# Shaping a minibinder against prefoldin subunit beta

Our target is prefoldin subunit beta from a Euryarchaeota archaeon, part of a chaperone that hands unfolded proteins to a chaperonin. The site lies mainly along two helical stretches, one near each end of the chain, where hydrophobic and aromatic side chains sit among glutamines and charged residues.

The target sequence, which may be just one domain of the protein: MQNISPKVQNLIAQYQEIAQRLQTFSSQRMSLEMQVKELEQTVNQLEKSGTDDKIYRSAGSILIQTKDKDGLMSELKEHKETLEVRAKSFERQEKQLKERYDSLQKQISKELGSPVDEEEESEAG

The starting design, a minibinder of 63 residues: GAPIPVGENNLELARRFFERWGERFRRKARRGEPAFTPEELAEMERELREIARELGLRPFPDA

Predicted starting complex, target first:
């Protein structure tokens, strides 16, 4: 019976784990970036509002009118900045994982494209 | 011909798997696309099993 070798199994497992983490971080980053874009659009709309416009903010399941446009604007901009910082954190983690993925690819090419095991045994020893 | 030695089948499985998914990863990175979707992760697993079967290798444990 032929099994996948432990060495190849380990390399595949590492590859799949990094791919899974990349998907998770990428999905989280993209979700945050979408929320940032929505906040940006909301801020732009709010900036265009006039003194005659009625402005409502969400409070749970209800809407409450606010007359403090500047306060709401500041709150939304702060929220946007917070989400941007979080999105950048995920972007940095994605970049690190992409570098690990590339390094693993090079390791795989070296280990699997080399003459059978003579140099690997020497390097391991 | 004679059966392919176990070591060569494992090397061929790894080569086919990593070349395909390495190329796809680099392409996505250049385009700024998500690295992998859940669908691509599932495809990755299916392809691995298919390649292993084609090369006469037992799939991962739990089979």

The structures and binding outcomes here all come from a model; none has been measured. Each step mutates the best binder so far, which we call the incumbent, and is judged against it.

## Phe18→Tyr

We begin in the binder's first helix with Phe18→Tyr. The phenylalanine nestles among the target's Leu11, Ile12, Tyr15 and Ile108, while its backbone hydrogen-bonds to target Gln105.

Computed binding goes down sharply, and we keep the starting design. The variant cannot be placed on the target with confidence. Tyrosine adds only a hydroxyl, so the likely trouble is a polar group pushed into snug, largely hydrophobic surroundings.

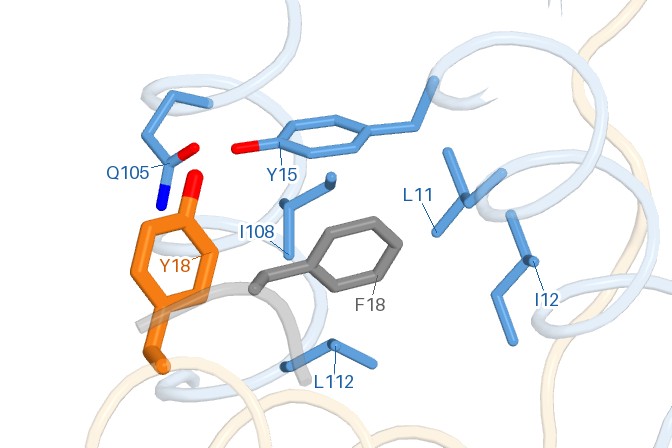
Phe18→Tyr, with the old side chain gray, the new one orange, and target Leu11, Ile12, Tyr15, Gln105, Ile108 and Leu112 blue. Throughout, dashed lines are the polar contacts of just the one model drawn; the discussion ignores those that don't recur across predictions.

## Leu13→Met and Ala35→Glu

Now take Leu13→Met with Ala35→Glu. The leucine, in the first helix, rests on target Ile4; the alanine, in the loop between the binder's helices, rests on target Leu22.

The pair ranks far lower and is dropped. No reliable pose emerges. A carboxylate beside a leucine is plausibly costly, though we cannot separate its effect from the methionine's.

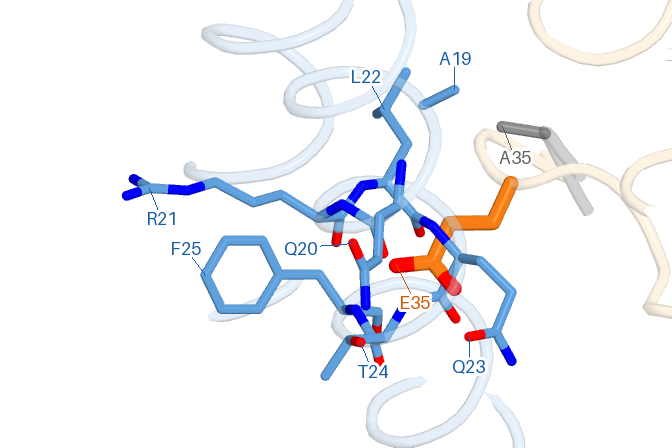
Ala35→Glu beside the target stretch from Ala19 to Phe25, including Leu22.

## Asn10→Asp and Trp21→Tyr

Both Asn10→Asp and Trp21→Tyr fall in the first helix. The asparagine touches target Ile4, Ser5 and Val8 and hydrogen-bonds to that serine's backbone, while the tryptophan lies against target Tyr15.

By the score this variant is inferior, so the incumbent stays. Its placement is uncertain. Aspartate lacks asparagine's hydrogen-bond donor and tyrosine offers less surface than tryptophan; either loss could matter.

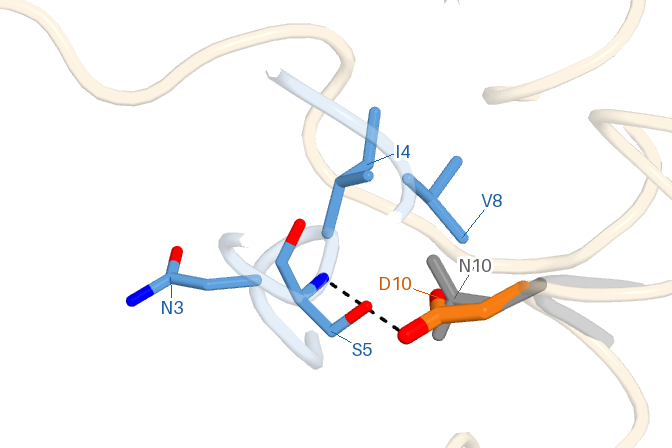
Asn10→Asp near target Asn3, Ile4, Ser5 and Val8.

## Phe60→Pro

In the binder's tail, Phe60→Pro replaces an aromatic ring that contacts target Ile4, Gln9 and Ile12.

The design ranks higher and becomes the incumbent. The proline only grazes target Ile4, while binder Leu57 picks up target Gln2. These contacts hardly explain the gain; perhaps proline's restricted backbone holds the tail in a more suitable shape.

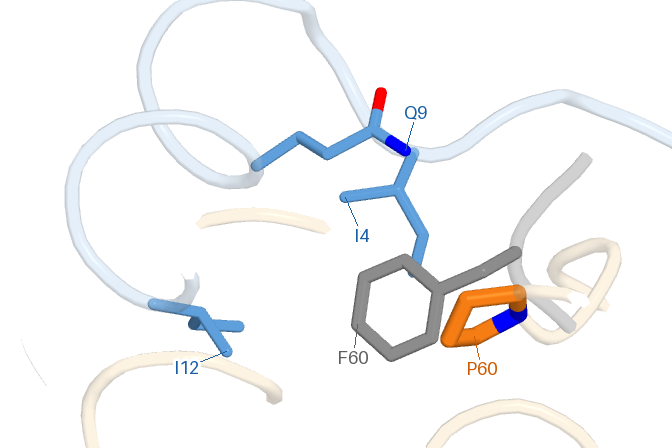
Phe60→Pro with target Ile4, Gln9 and Ile12.

## Met44→Phe and Leu57→Ile

This step combines Met44→Phe in the second helix with Leu57→Ile in the tail. The methionine leans on target Gln16, the leucine on target Gln2 and Ile4.

Computed binding goes up by a wide margin, and both mutations are carried forward. Binder Phe44 covers target Tyr15, Gln16 and Ala19, and binder Ile57 meets target Ile4 and Gln9. The pose shifts too. Binder Phe18 reaches target Leu112, and binder Arg26 gains a salt bridge to target Asp102 and a hydrogen bond to target Gln105, while binder Asn10 lets go of target Ile4 and Ser5.

A broad, rigid ring may seat better on this helix than flexible methionine does, but the credit belongs to the pair.

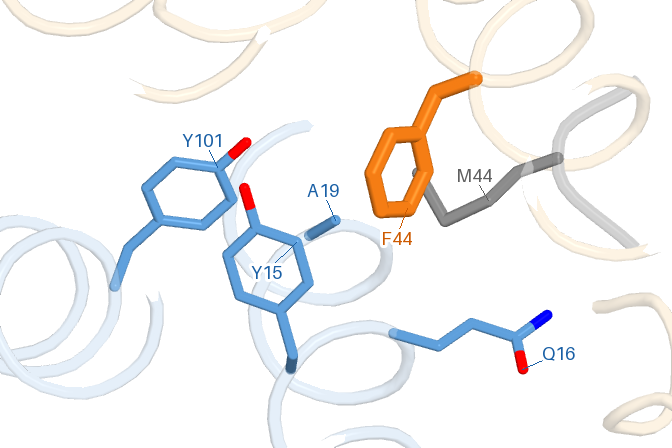
Met44→Phe with target Tyr15, Gln16, Ala19 and Tyr101.

## Ala29→Val

Ala29→Val enlarges a first-helix residue that has no lasting contact with the target.

The ranking hardly moves, and we keep alanine. Valine just brushes target Lys98, probably burying too little surface to count.

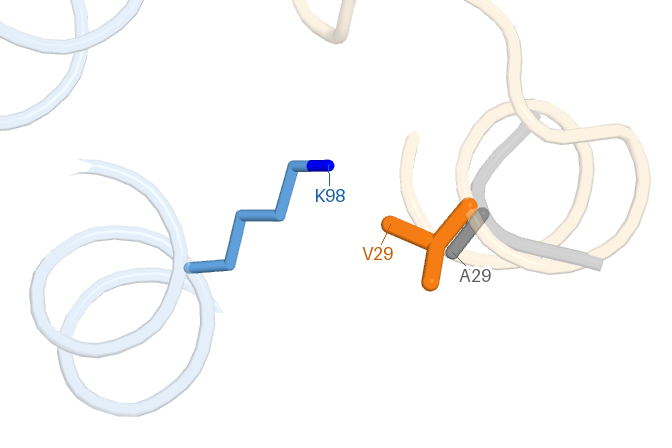
Ala29→Val next to target Lys98.

## Leu11→Met and Phe18→Trp

Staying in that helix, we have Leu11→Met and Phe18→Trp. The binder's leucine skims target Ile4 and Leu112; its phenylalanine now sits among target Ile12, Tyr15, Ile108 and Leu112.

The result is far inferior by the score and is discarded. The binder adopts a different pose, with the methionine on target Ala13 and the tryptophan on target Ser5, Val8, Gln9 and Leu112. The larger ring may not fit the original pocket, although the methionine could contribute.

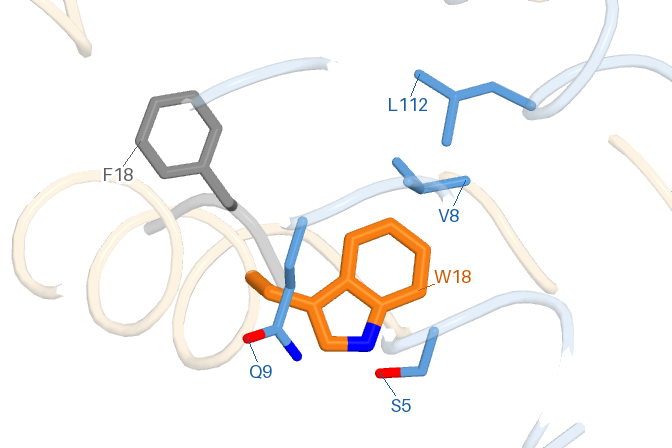
Phe18→Trp with target Ser5, Val8, Gln9 and Leu112.

## Pro38→Asn and Pro61→Tyr

Two prolines change in Pro38→Asn and Pro61→Tyr. The first, in the second helix, contacts target Gln23; the other, in the tail, hydrogen-bonds through its backbone to target Gln16.

Computed binding stays about level, and neither is adopted. The asparagine makes glancing contact with target Gln23, as the tyrosine does with target Gln16 and Gln20. Neither proline seems essential.

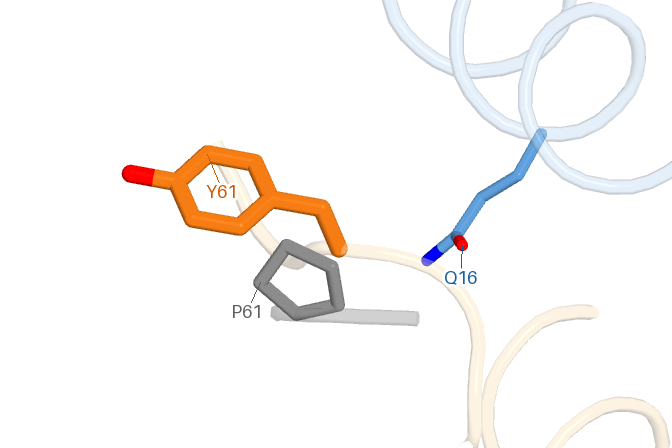
Pro61→Tyr beside target Gln16.

## Phe25→Trp and Glu33→Tyr

Consider Phe25→Trp with Glu33→Tyr. The phenylalanine, in the first helix, lies against target Lys98, Tyr101 and Asp102, and the glutamate, in the connecting loop, just reaches that lysine.

This variant ranks much lower, leaving the incumbent in place. Tryptophan keeps the same partners, and tyrosine finds no steady one. The pose shifts, separating binder Pro34 from target Met30 and binder Phe36 from target Ala19 and Gln23. Either a bulkier ring or an altered loop could be loosening that part of the interface.

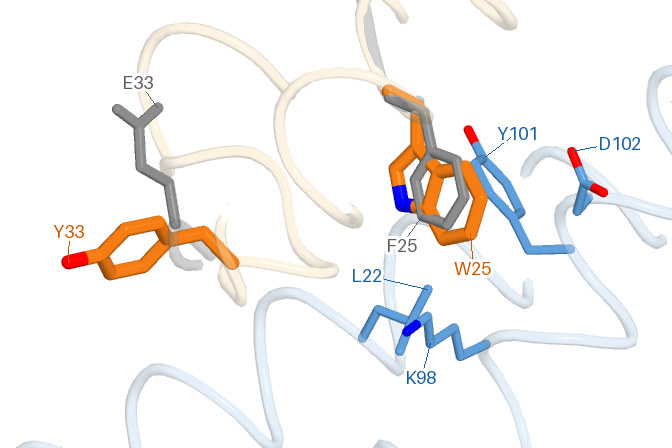
Phe25→Trp and Glu33→Tyr with target Leu22, Lys98, Tyr101 and Asp102.

## Ala14→Gly and Ala63→Val

Next come Ala14→Gly and Ala63→Val. The first-helix alanine lightly touches target Leu112, and the one ending the chain rests on target Gln20.

Computed binding goes down steeply, so both alanines stay. There is no dependable pose to inspect. Glycine tends to destabilize helices, which makes it a suspect, but this step alone cannot clear the valine.

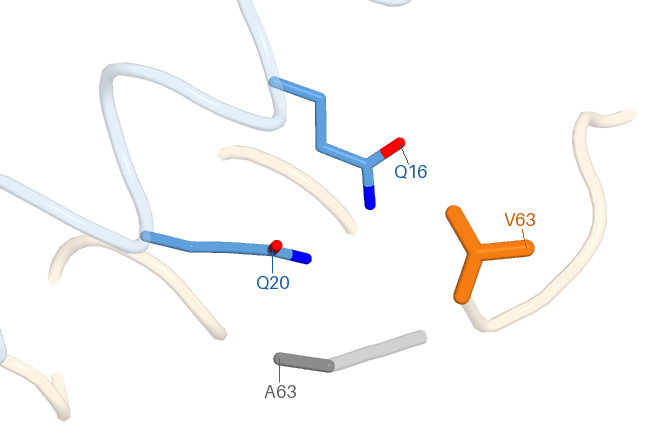
Ala63→Val near target Gln16 and Gln20.

## Ala63→Gly

On its own, Ala63→Gly strips the methyl group from that same terminal residue beside target Gln20.

The score is essentially a tie, and the incumbent holds. Glycine keeps a faint contact with the glutamine, while binder Arg15 settles against target Gly113. The methyl apparently contributes little.

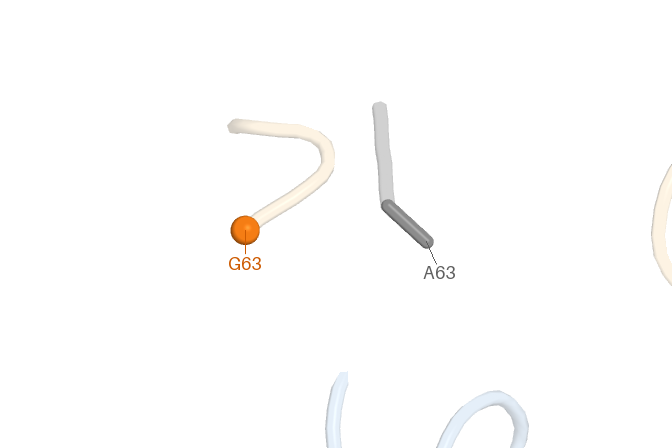
Ala63→Gly, with no target residue near enough to be drawn.

## Arg15→Ala

Arg15→Ala shortens a charged first-helix side chain that grazes target Leu112 and Gly113.

The two designs rank about equally, and arginine is retained. Alanine skims target Ser109 and Leu112, and binder Pro34 loses target Met30. Neither the arginine nor that loop contact appears decisive.

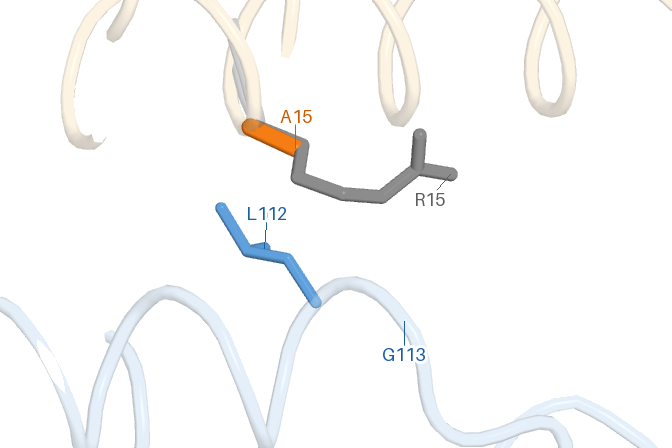
Arg15→Ala with target Leu112 and Gly113.

## Ala14→Met and Phe44→Met

Here Ala14→Met accompanies Phe44→Met. The alanine sits at the edge of target Leu112, while the ring spans target Tyr15, Gln16 and Ala19.

By the score the variant is greatly inferior, and it is set aside. Its binding mode is unresolved. Losing the ring probably hurts, yet earlier designs have a defined pose with methionine at 44, so crowding at binder position 14 may matter too.

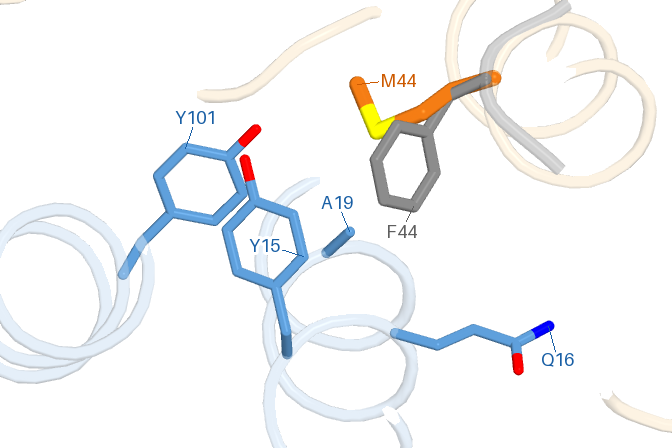
Phe44→Met with target Tyr15, Gln16, Ala19 and Tyr101.

## Phe44→Tyr and Glu45→Asn

Phe44→Tyr and Glu45→Asn alter neighbors in the second helix. The ring lies over target Tyr15, Gln16 and Ala19, and the glutamate hydrogen-bonds to target Gln16 and Gln20.

We see computed binding go far down, and keep neither. The model settles on no convincing arrangement. The hydroxyl may be awkward to bury, or the shorter asparagine may fail to reach the glutamines.

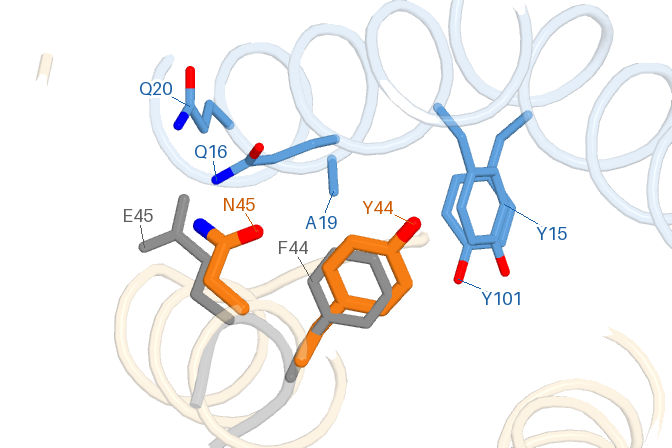
Phe44→Tyr and Glu45→Asn with target Tyr15, Gln16, Ala19, Gln20 and Tyr101.

## Phe18→Ala

Phe18→Ala removes the ring that sits among target Ile12, Tyr15, Ile108 and Leu112.

It ranks far lower, so phenylalanine stays. Alanine still touches target Tyr15 and Ile108, with a backbone hydrogen bond to the tyrosine, but misses the other two. Binder Leu11, Arg15 and Phe17 gain contacts with target Leu112, Ser109 and Tyr15, respectively, without making up the difference. Taken with the tyrosine and tryptophan variants, this suggests a pocket that needs filling by a nonpolar group of phenylalanine's size.

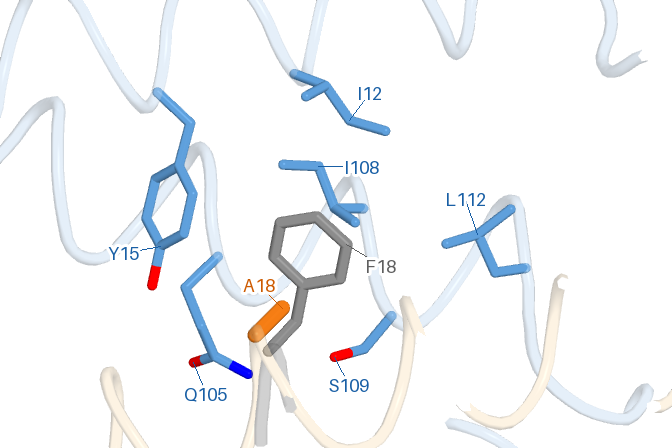
Phe18→Ala among target Ile12, Tyr15, Gln105, Ile108, Ser109 and Leu112.

## Glu19→Ser and Phe44→Lys

Now Glu19→Ser is paired with Phe44→Lys. The first-helix glutamate brushes target Gln105 and Ser109; the phenylalanine covers target Tyr15, Gln16 and Ala19.

The pair is much inferior by the score and is not kept. No trustworthy complex is predicted. Lysine brings charge where a nonpolar ring lay, a likely cost, though serine's share is unknown.

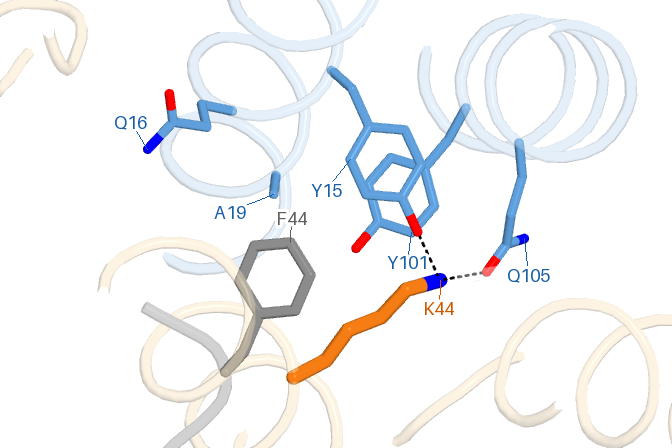
Phe44→Lys with target Tyr15, Gln16, Ala19, Tyr101 and Gln105.

## Gly22→Ser and Ala63→Val

This step joins Gly22→Ser to Ala63→Val. The first-helix glycine has slight contact with target Tyr15 and Gln105, and the alanine lies on target Gln20.

Computed binding is about unchanged, and the incumbent remains. Serine presses against target Gln105, while valine has no stable partner. Binder Pro3 meets target Asn3, and binder Ile4 touches target Pro6 and forms a backbone-to-backbone hydrogen bond with target Ile4. Meanwhile, binder Phe18 and Arg26 lose their hydrogen bonds to target Gln105, and the salt bridge to target Asp102 goes.

Gains and losses may cancel. Since valine is tolerated here, Ala14→Gly becomes the likelier cause of the earlier drop.

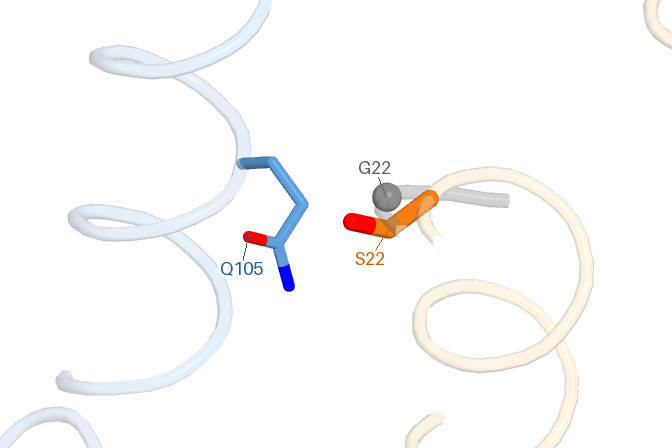
Gly22→Ser beside target Gln105.

## Glu33→Gly

In the connecting loop, Glu33→Gly removes a side chain that only just reaches target Lys98.

The design ranks far lower, and glutamate stays. The variant has no well-defined position on the target, which so light a contact does not explain. Glutamate may support the loop's shape or attract the lysine. Either role would also fit the Glu33→Tyr variant, so we cannot pin that result on Phe25→Trp.

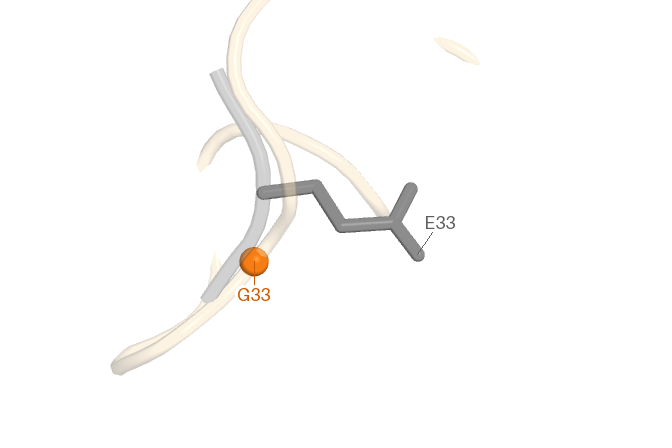
Glu33→Gly, with no target residue close enough to show.

## Phe60→Pro, Met44→Phe and Leu57→Ile together

The best design overall carries these three mutations. It ranks far higher than the start, and its interface is predicted with confidence.

Its sequence: GAPIPVGENNLELARRFFERWGERFRRKARRGEPAFTPEELAEFERELREIARELGIRPPPDA

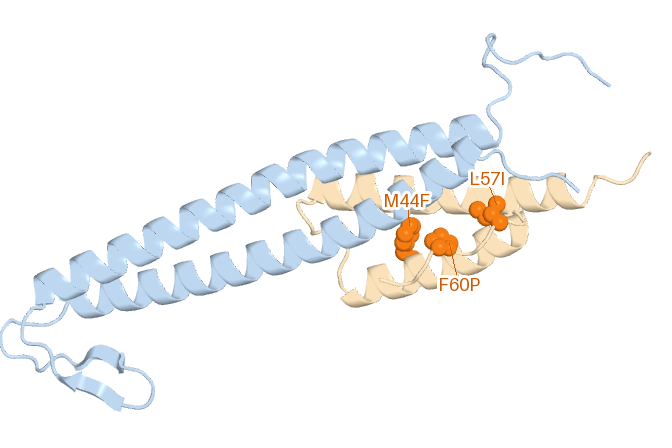
The whole final complex, with the target pale blue, the binder pale orange and the side chains that differ from the start as orange spheres.

So what does this target want? The predictions favor a phenylalanine on each binder helix, flanking target Tyr15. The firmest case is binder Phe18, which also contacts target Ile12, Ile108 and Leu112. Binder Phe44, over target Gln16 and Ala19, is consistently favored, though always tested alongside another mutation.

Around them, the favored design lays binder Phe25 and Phe36 against target Tyr101. It puts aliphatic side chains along the target's N-terminal stretch: binder Leu41 on target Ala19, binder Leu48 on target Ile12, and binder Leu55 and Ile57 on target Ile4. Polar partners complete the modelled interface, binder Arg26 for target Asp102 and Gln105, and binder Glu45 for target Gln16 and Gln20. None of these is tested alone.

In the binder's loops, the predictions prefer glutamate at 33 and proline at 60 beyond what their contacts suggest, and they are largely indifferent to the changes tried at binder positions 15, 22, 29, 38, 61 and 63. They argue against shrinking, enlarging or adding polarity to the ring at 18, against glycine at 33 and, less certainly, against polar or flexible replacements at 44, a charge at 35, or moving away from alanine at 14.